How does a small helical protein grip a surface that mixes acidic side chains with exposed hydrophobic ones? Carboxylates need water or polar partners, while their oily neighbours favor burial. That was the problem posed by this site on the bacterial UPF0231 protein SO_3983.

The target sequence was: MEYEFRRNSLTGTFLASFSMDHEVLGQWFSEELGPELAKIQQVLDIIKEIQSGKRDSWRLIGKDFSLDLDEEQARIYANALGFEQDYELEEAMSLYDAESEAYCGLEDLEEALLSWYKFVQKGL

The starting design, an 87-residue, three-helix minibinder, was: SAREEARRAVERLLEAVEELLRQVREIVAGSLSQDSVREARRNLRVAKAILKYLWGNEELRPVMTDELAEKFAEAYREAEAYKRILQ

Predicted complex (target, then binder):
Amino acid sequence: MEYEFRRNSLTGTFLASFSMDHEVLGQWFSEELGPELAKIQQVLDIIKEIQSGKRDSWRLIGKDFSLDLDEEQARIYANALGFEQDYELEEAMSLYDAESEAYCGLEDLEEALLSWYKFVQKGL
Amino acid sequence: SAREEARRAVERLLEAVEELLRQVREIVAGSLSQDSVREARRNLRVAKAILKYLWGNEELRPVMTDELAEKFAEAYREAEAYKRILQ
């Protein structure tokens, strides 16, 4: 799992890009966490609770992307977009859903989150 | 007919793409914030997914008229332009 962080000079936003098979993490980092240091820390704290055995699982439902954590792994996925009443849109969106999910280990996610925290903090 | 139904499906999908891109254009032309950029990126993702579906669909792509194919190409170019702005 490889990643790059940058600031978009046109929009002023912080952006994360993840390698193949993990692209949705970039969207989740950029759009659900963004520059909110407290939210990044919250996820880091939950990972620590799971790793220490104080918690079995946790779910964070975002506006467009969601996170599932358990003792084995993290899962990041795109939320359903609500086009289920239109057959053609539903078919188009099935391809989107299949490509908008990623898994990684808790340690890999923790390392990426720590790096994102430092990057955002330095750029504020 | 099946062909006419497929063409109507292409028309509806391209209309959805055009509306999504219109919303992106309005957001980019206005005041940008973390939330508005996120909304624009969401709309752009949906538009691009629809275009990818149309291009890869062996029943829908061949029924495009010259007019529909031109609309597809214009939407594709606009989507790529906004991708560069928002990435």

Every structure and binding effect you will meet here was computed, not measured in a laboratory. Each trial swapped residues in the incumbent, the best binder so far.

The first trial combined Leu32→Ile, Arg41→Lys and Ile50→Arg. Loop residue Leu32 had touched target Thr11, while on helix 2, Arg41 paired with target Glu31 and Ile50 rested on target Leu89. Modelled with the target, the variant was seemingly a far weaker binder. No reliable pose emerged, perhaps because a charge had entered a hydrophobic patch, though no swap was isolated.

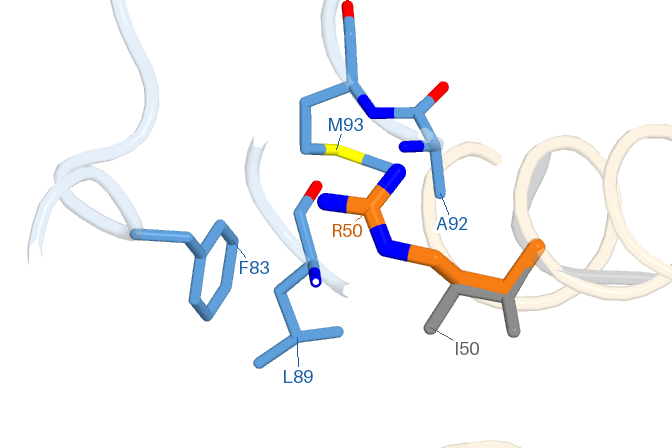
Ile50→Arg, overlaid on the earlier pose, with the old side chain gray, the new orange, and target Phe83, Leu89 and Met93 blue. Each close-up shows one of several predicted models, with close polar atoms joined by dashes; only those that persist from model to model count as bonds in the text.

Next came Arg45→Met, on helix 2. The arginine had formed a salt bridge with target Glu31 and leaned against target Phe65 and Tyr96. Computed binding was much weaker, with no trustworthy placement. Methionine kept a long chain but no charge, suggesting that packing alone was insufficient here.

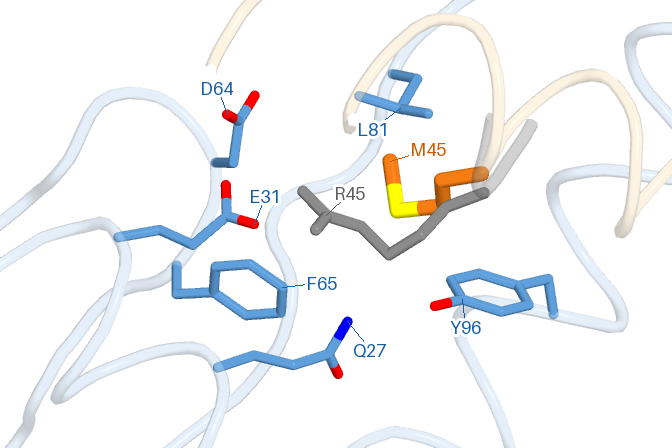
Arg45→Met beside target Glu31, Asp64, Phe65 and Tyr96.

Leu86→Val shortened a helix 3 residue that grazed target Asn8, Thr11 and Leu15. The predicted consequence for complex formation was a loss. Valine no longer reached target Leu15, and binder Gln34 and Arg45 lost some packing, but such faint local contacts explained little.

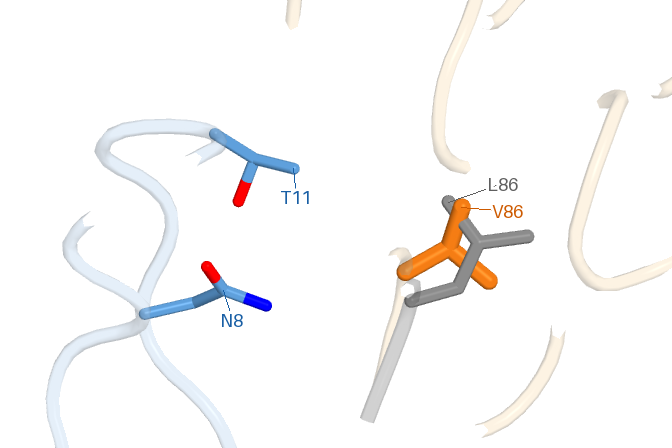
Leu86→Val near target Asn8 and Thr11.

The fourth trial joined Ala9→Arg, Arg41→Gln and Val46→Lys. Ala9, on helix 1, had touched target Glu88; Arg41 paired with target Glu31; Val46, on helix 2, met target Phe83 and Met93. The modelled variant seemed about equal as a binder. Arg9 gained a salt bridge to target Glu88 and Lys46 a hydrogen bond to the target's Gly82 backbone, while position 41 lost its bridge. Gains and losses may have cancelled.

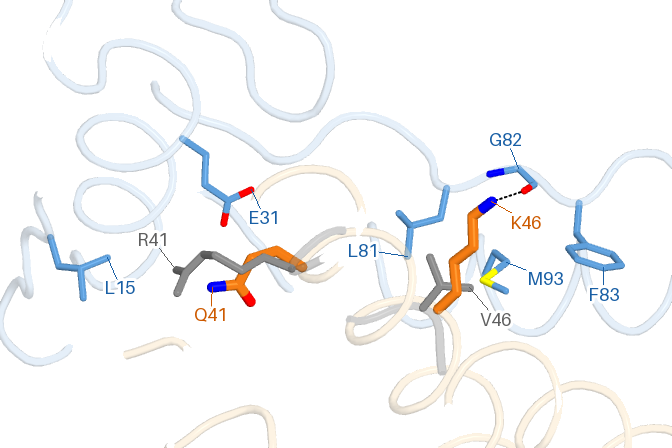
Val46→Lys and Arg41→Gln with target Glu31, Leu81, Gly82 and Met93.

Then came Leu13→Tyr, Arg42→Glu and Gln87→Trp. Leu13 had lain against target Glu88 and Leu89, Arg42 paired with target Asp64, and terminal Gln87 hydrogen-bonded through its backbone to target Arg6 and Asn8. The calculation gave far weaker binding and no dependable pose. Placing an acid opposite target Asp64 was one plausible cause.

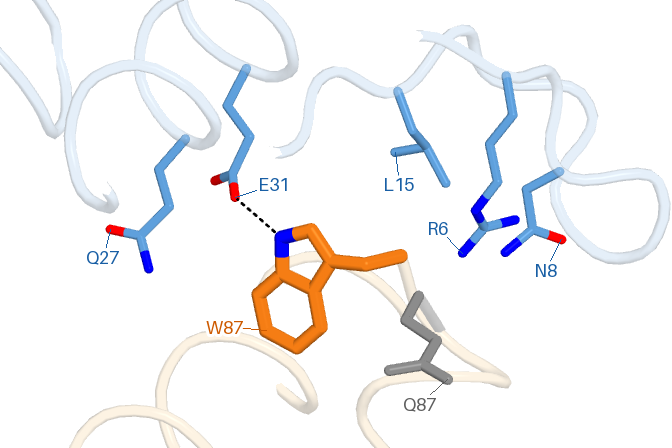
Gln87→Trp beside target Arg6 and Asn8.

Asp35→Ile, Arg38→Gly and Arg45→Lys all fell on helix 2. Asp35 had brushed target Lys63, Arg38 touched target Glu31 and Lys63, and Arg45 bridged to that glutamate. For complex formation, the prediction was a large loss, with the placement unresolved. Glycine may have loosened the helix, or lysine missed arginine's hydrogen-bonding geometry.

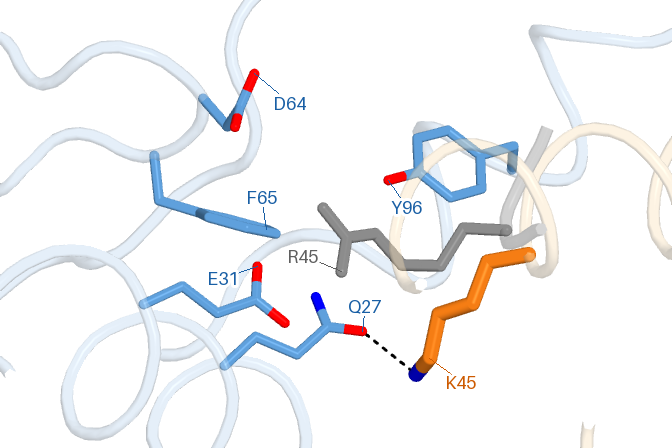
Arg45→Lys facing target Glu31, Asp64 and Phe65.

The seventh trial made Ala9→Arg, Ala16→Met and Val46→Lys. Ala9 had touched target Glu88, and Val46 target Phe83 and Met93; Ala16, on helix 1, had no steady partner. In the modelled complex, this was seemingly a stronger binder, and all three swaps entered the incumbent. Arg9 bridged target Asp86 and Glu88, Met16 reached target Asp86 and Leu89, and Lys46 lay along target Leu81 and Phe83, hydrogen-bonding to the intervening Gly82 backbone. Binder Arg45 also gained a bridge to target Asp64. Adding Met16, keeping Arg41, or both could explain the contrast with the fourth trial.

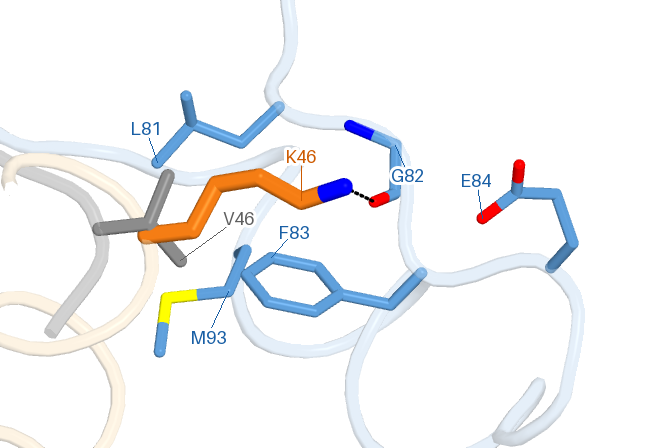
Val46→Lys against target Leu81, Gly82 and Phe83.

Lys46→Ile then replaced that lysine against the target's Leu81–Phe83 loop. Computed for this swap was much weaker binding. Isoleucine touched target Leu81 and Met93 but lost the backbone hydrogen bond. In this design, lysine probably suited the loop by offering both a greasy stem and a polar tip.

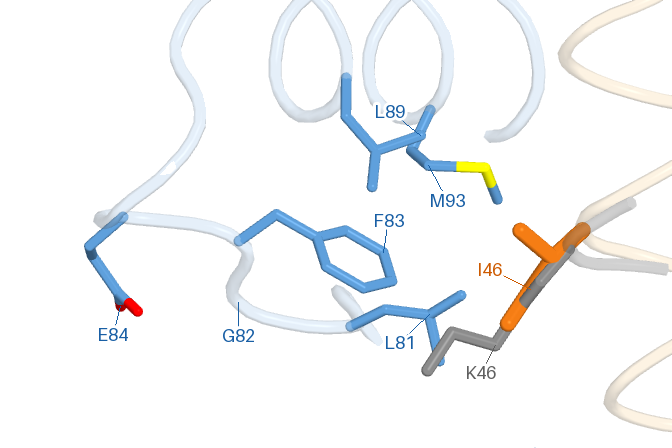
Lys46→Ile near target Leu81, Gly82 and Met93.

Val37→Ile, Arg38→Leu and Arg45→Pro followed. Val37 had covered target Thr11 and Thr13, Arg38 hydrogen-bonded to the target's Glu31 backbone, and Arg45 bridged target Glu31 and Asp64. The expected effect on complex formation was a heavy loss. No credible pose remained; proline, which removes the charge and disrupts helices, was a likely contributor.

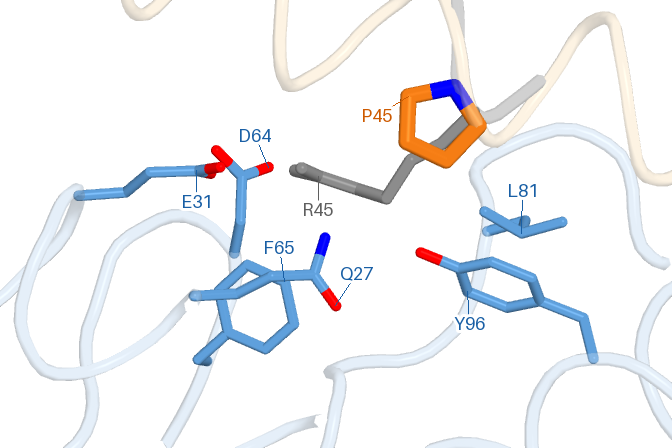
Arg45→Pro opposite target Glu31, Asp64 and Phe65.

Arg41→Tyr changed a residue that, in this incumbent, simply rested against target Glu31. As modelled, the variant seemed about as good a binder and was not kept. Tyrosine preserved that contact, suggesting that charge was dispensable here.

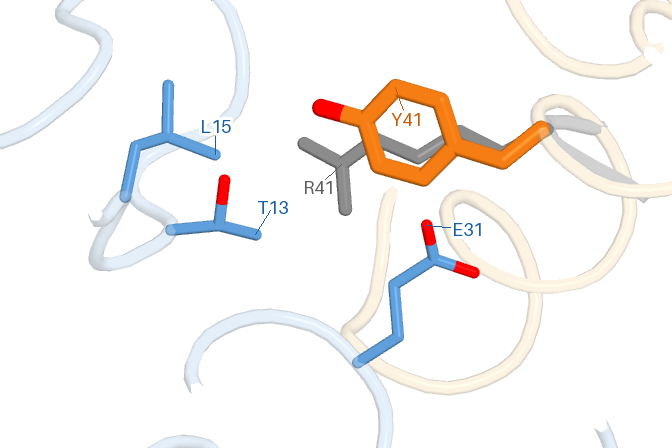
Arg41→Tyr with target Thr13, Leu15 and Glu31.

The eleventh trial combined Leu32→Ile, Arg41→Tyr and Tyr53→Asp. Leu32 and Arg41 had touched target Thr11 and Glu31 respectively, while Tyr53, on helix 2, covered target Leu89, Ala92 and Met93. Binding was computed to weaken. Positions 32 and 41 kept their partners, but Asp53 only skimmed target Ala92 and Leu95, so lost aromatic packing seemed the likeliest cause.

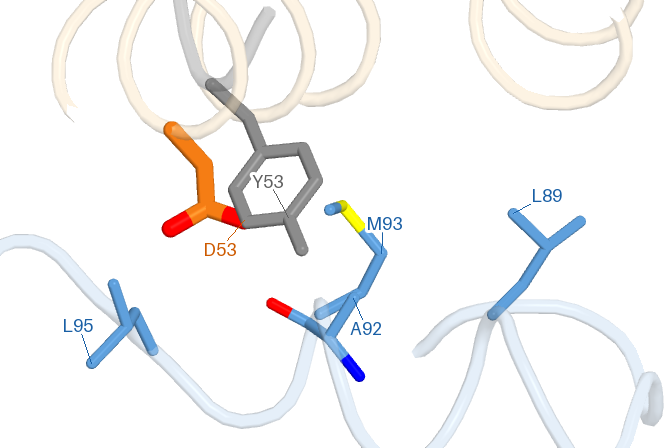
Tyr53→Asp beside target Leu89, Ala92, Met93 and Leu95.

Leu32→Phe altered the loop residue touching target Thr11. The predicted consequence for complex formation was a gain, and the swap joined the incumbent. Phenylalanine reached target Leu10 as well as Thr11, its broader ring probably burying more nonpolar surface.

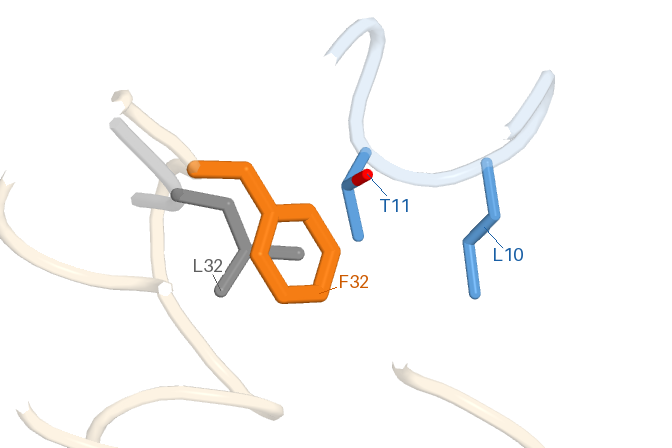
Leu32→Phe with target Leu10 and Thr11.

Next were Arg9→Asp, Val37→Gln and Arg45→Ile. Arg9 had paired with target Asp86, Val37 touched target Thr11 and Thr13, and Arg45 bridged target Glu31 and Asp64. The modelled variant appeared a far weaker binder, without a convincing pose. Taking positive partners away from the target's acids plausibly contributed.

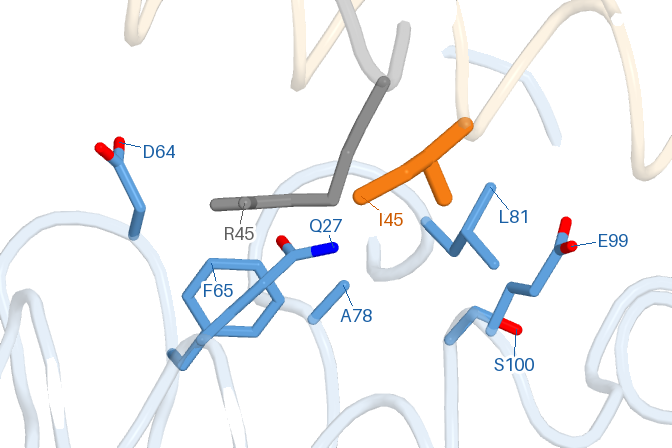
Arg45→Ile near target Gln27, Asp64 and Phe65.

Ala49→Val enlarged a helix 2 residue lying against target Met93. The computation returned weaker binding. Valine met target Phe83 instead, and binder Tyr53 traded target Met93 for Glu88. The extra bulk may have disturbed a close fit.

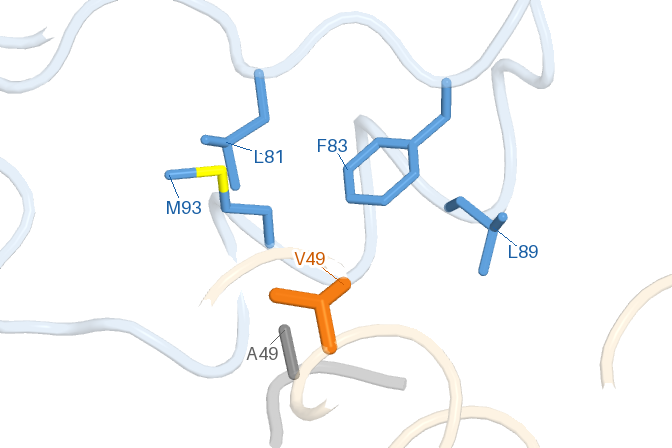
Ala49→Val among target Phe83, Leu89 and Met93.

Arg9→Glu, Phe32→Gln and Tyr53→Lys came together. Arg9 had bridged to target Asp86, Phe32 covered target Leu10 and Thr11, and Tyr53 lay across target Leu89, Ala92 and Met93. Complex formation suffered a large predicted loss, leaving the arrangement uncertain. Charge repulsion and the removal of both rings could each have mattered.

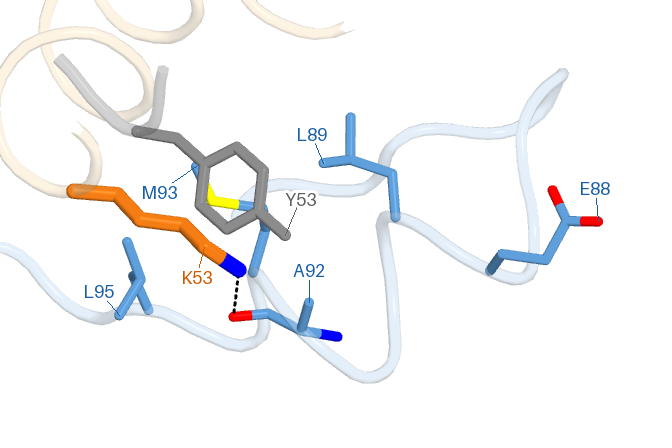
Tyr53→Lys beside target Leu89, Ala92 and Met93.

The sixteenth trial made Phe32→Asn, Gln34→Ile and Lys52→Ile. Phe32 had touched target Leu10 and Thr11; Gln34, on helix 2, hydrogen-bonded to the target's Ser30 backbone and met its Pro35; Lys52 lacked a steady partner. Modelled in complex, this seemed a much weaker binder. Asn32 retained only target Thr11, Ile34 made no lasting contact, and Ile52 grazed target Tyr96. The losses at 32 and 34 probably shared responsibility.

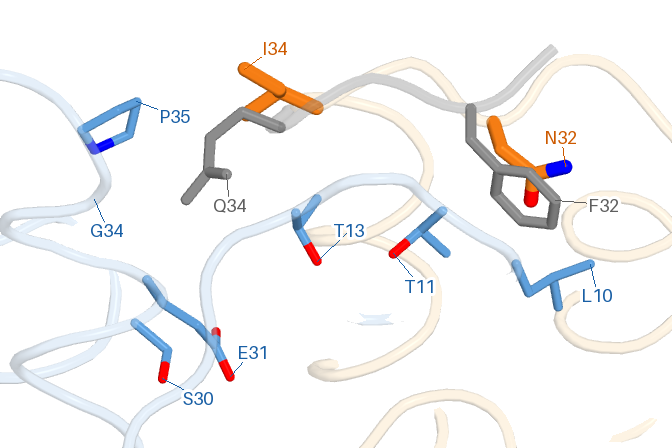
Gln34→Ile and Phe32→Asn with target Leu10, Thr11, Ser30 and Pro35.

Gln34→Glu changed only the amide that met target Ser30 and Pro35. Computed binding was far weaker. Both contacts disappeared, and the new carboxylate sat near target Glu36. Glutamate could not donate the hydrogen bond and was probably repelled; new salt bridges from binder Arg38 apparently did not compensate.

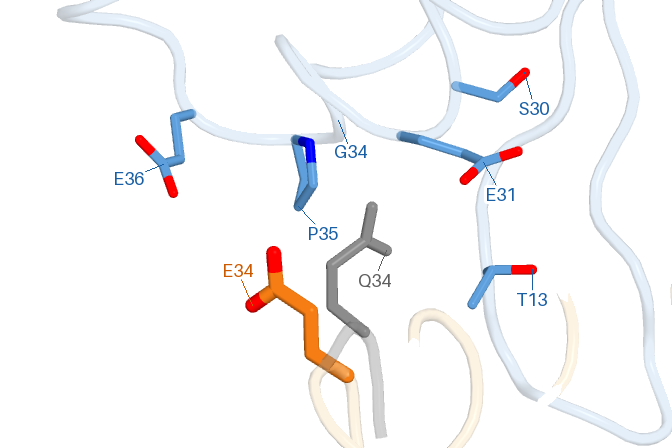
Gln34→Glu near target Ser30, Pro35 and Glu36.

Another trial combined Gln34→Ile, Arg45→Asn and Lys52→Val. Gln34 had engaged target Ser30 and Pro35, Arg45 target Glu31, Asp64 and Phe65, and Lys52 nothing consistently. The predicted result for complex formation was a steep loss. Ile34 touched target Pro35 without hydrogen bonding, Asn45 brushed target Gln27 and Leu81, and Val52 stayed unengaged. The missing polar links were the likely reason.

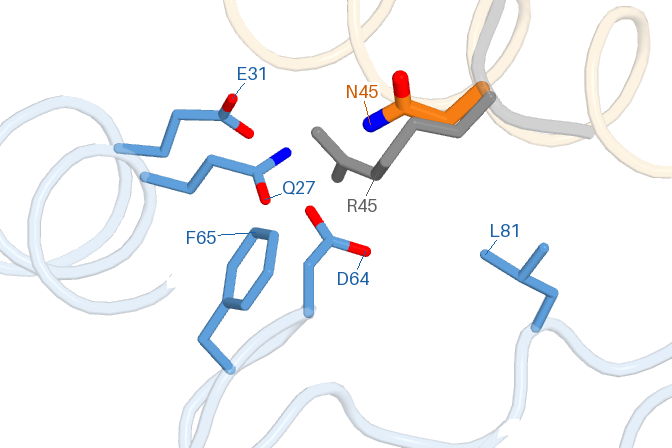
Arg45→Asn with target Gln27, Glu31, Asp64 and Leu81.

The best design overall carried Ala9→Arg, Ala16→Met, Leu32→Phe and Val46→Lys. It had a confidently modelled interface and was predicted to bind far better than the start.

Its sequence was: SAREEARRRVERLLEMVEELLRQVREIVAGSFSQDSVREARRNLRKAKAILKYLWGNEELRPVMTDELAEKFAEAYREAEAYKRILQ

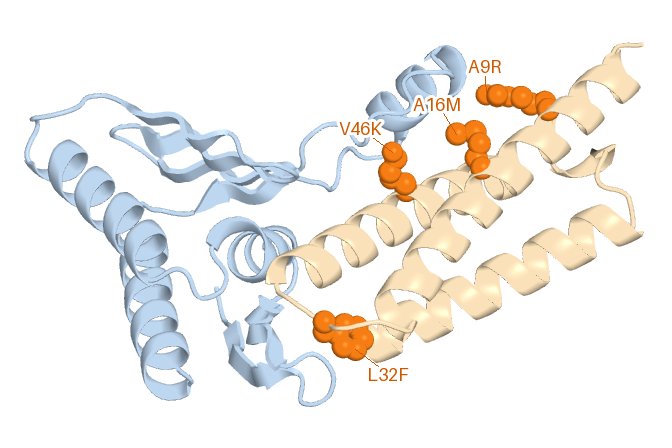
The final complex, with the target pale blue, the binder pale orange and the changed side chains as orange spheres.

So what did this target want? The predictions favored a helix 2 carrying Arg45 between target Glu31 and Asp64, with hydrogen-bond donors, Gln34 and Lys46, reaching the target's backbone. They also favored a small alanine at binder position 49 and an aromatic ring at 32. Binder Arg9 and Arg42 opposite acids, and Met16, Ile50 and Tyr53 around target Leu89, looked useful, though they were changed only in combination. Position 41 tolerated tyrosine.

The things to avoid, by these predictions, were replacing binder Arg45, putting branched hydrophobic residues at 46 or 49, shortening Leu86, setting acid against acid, and trading hydrophobic cover for charge at 50 or 53.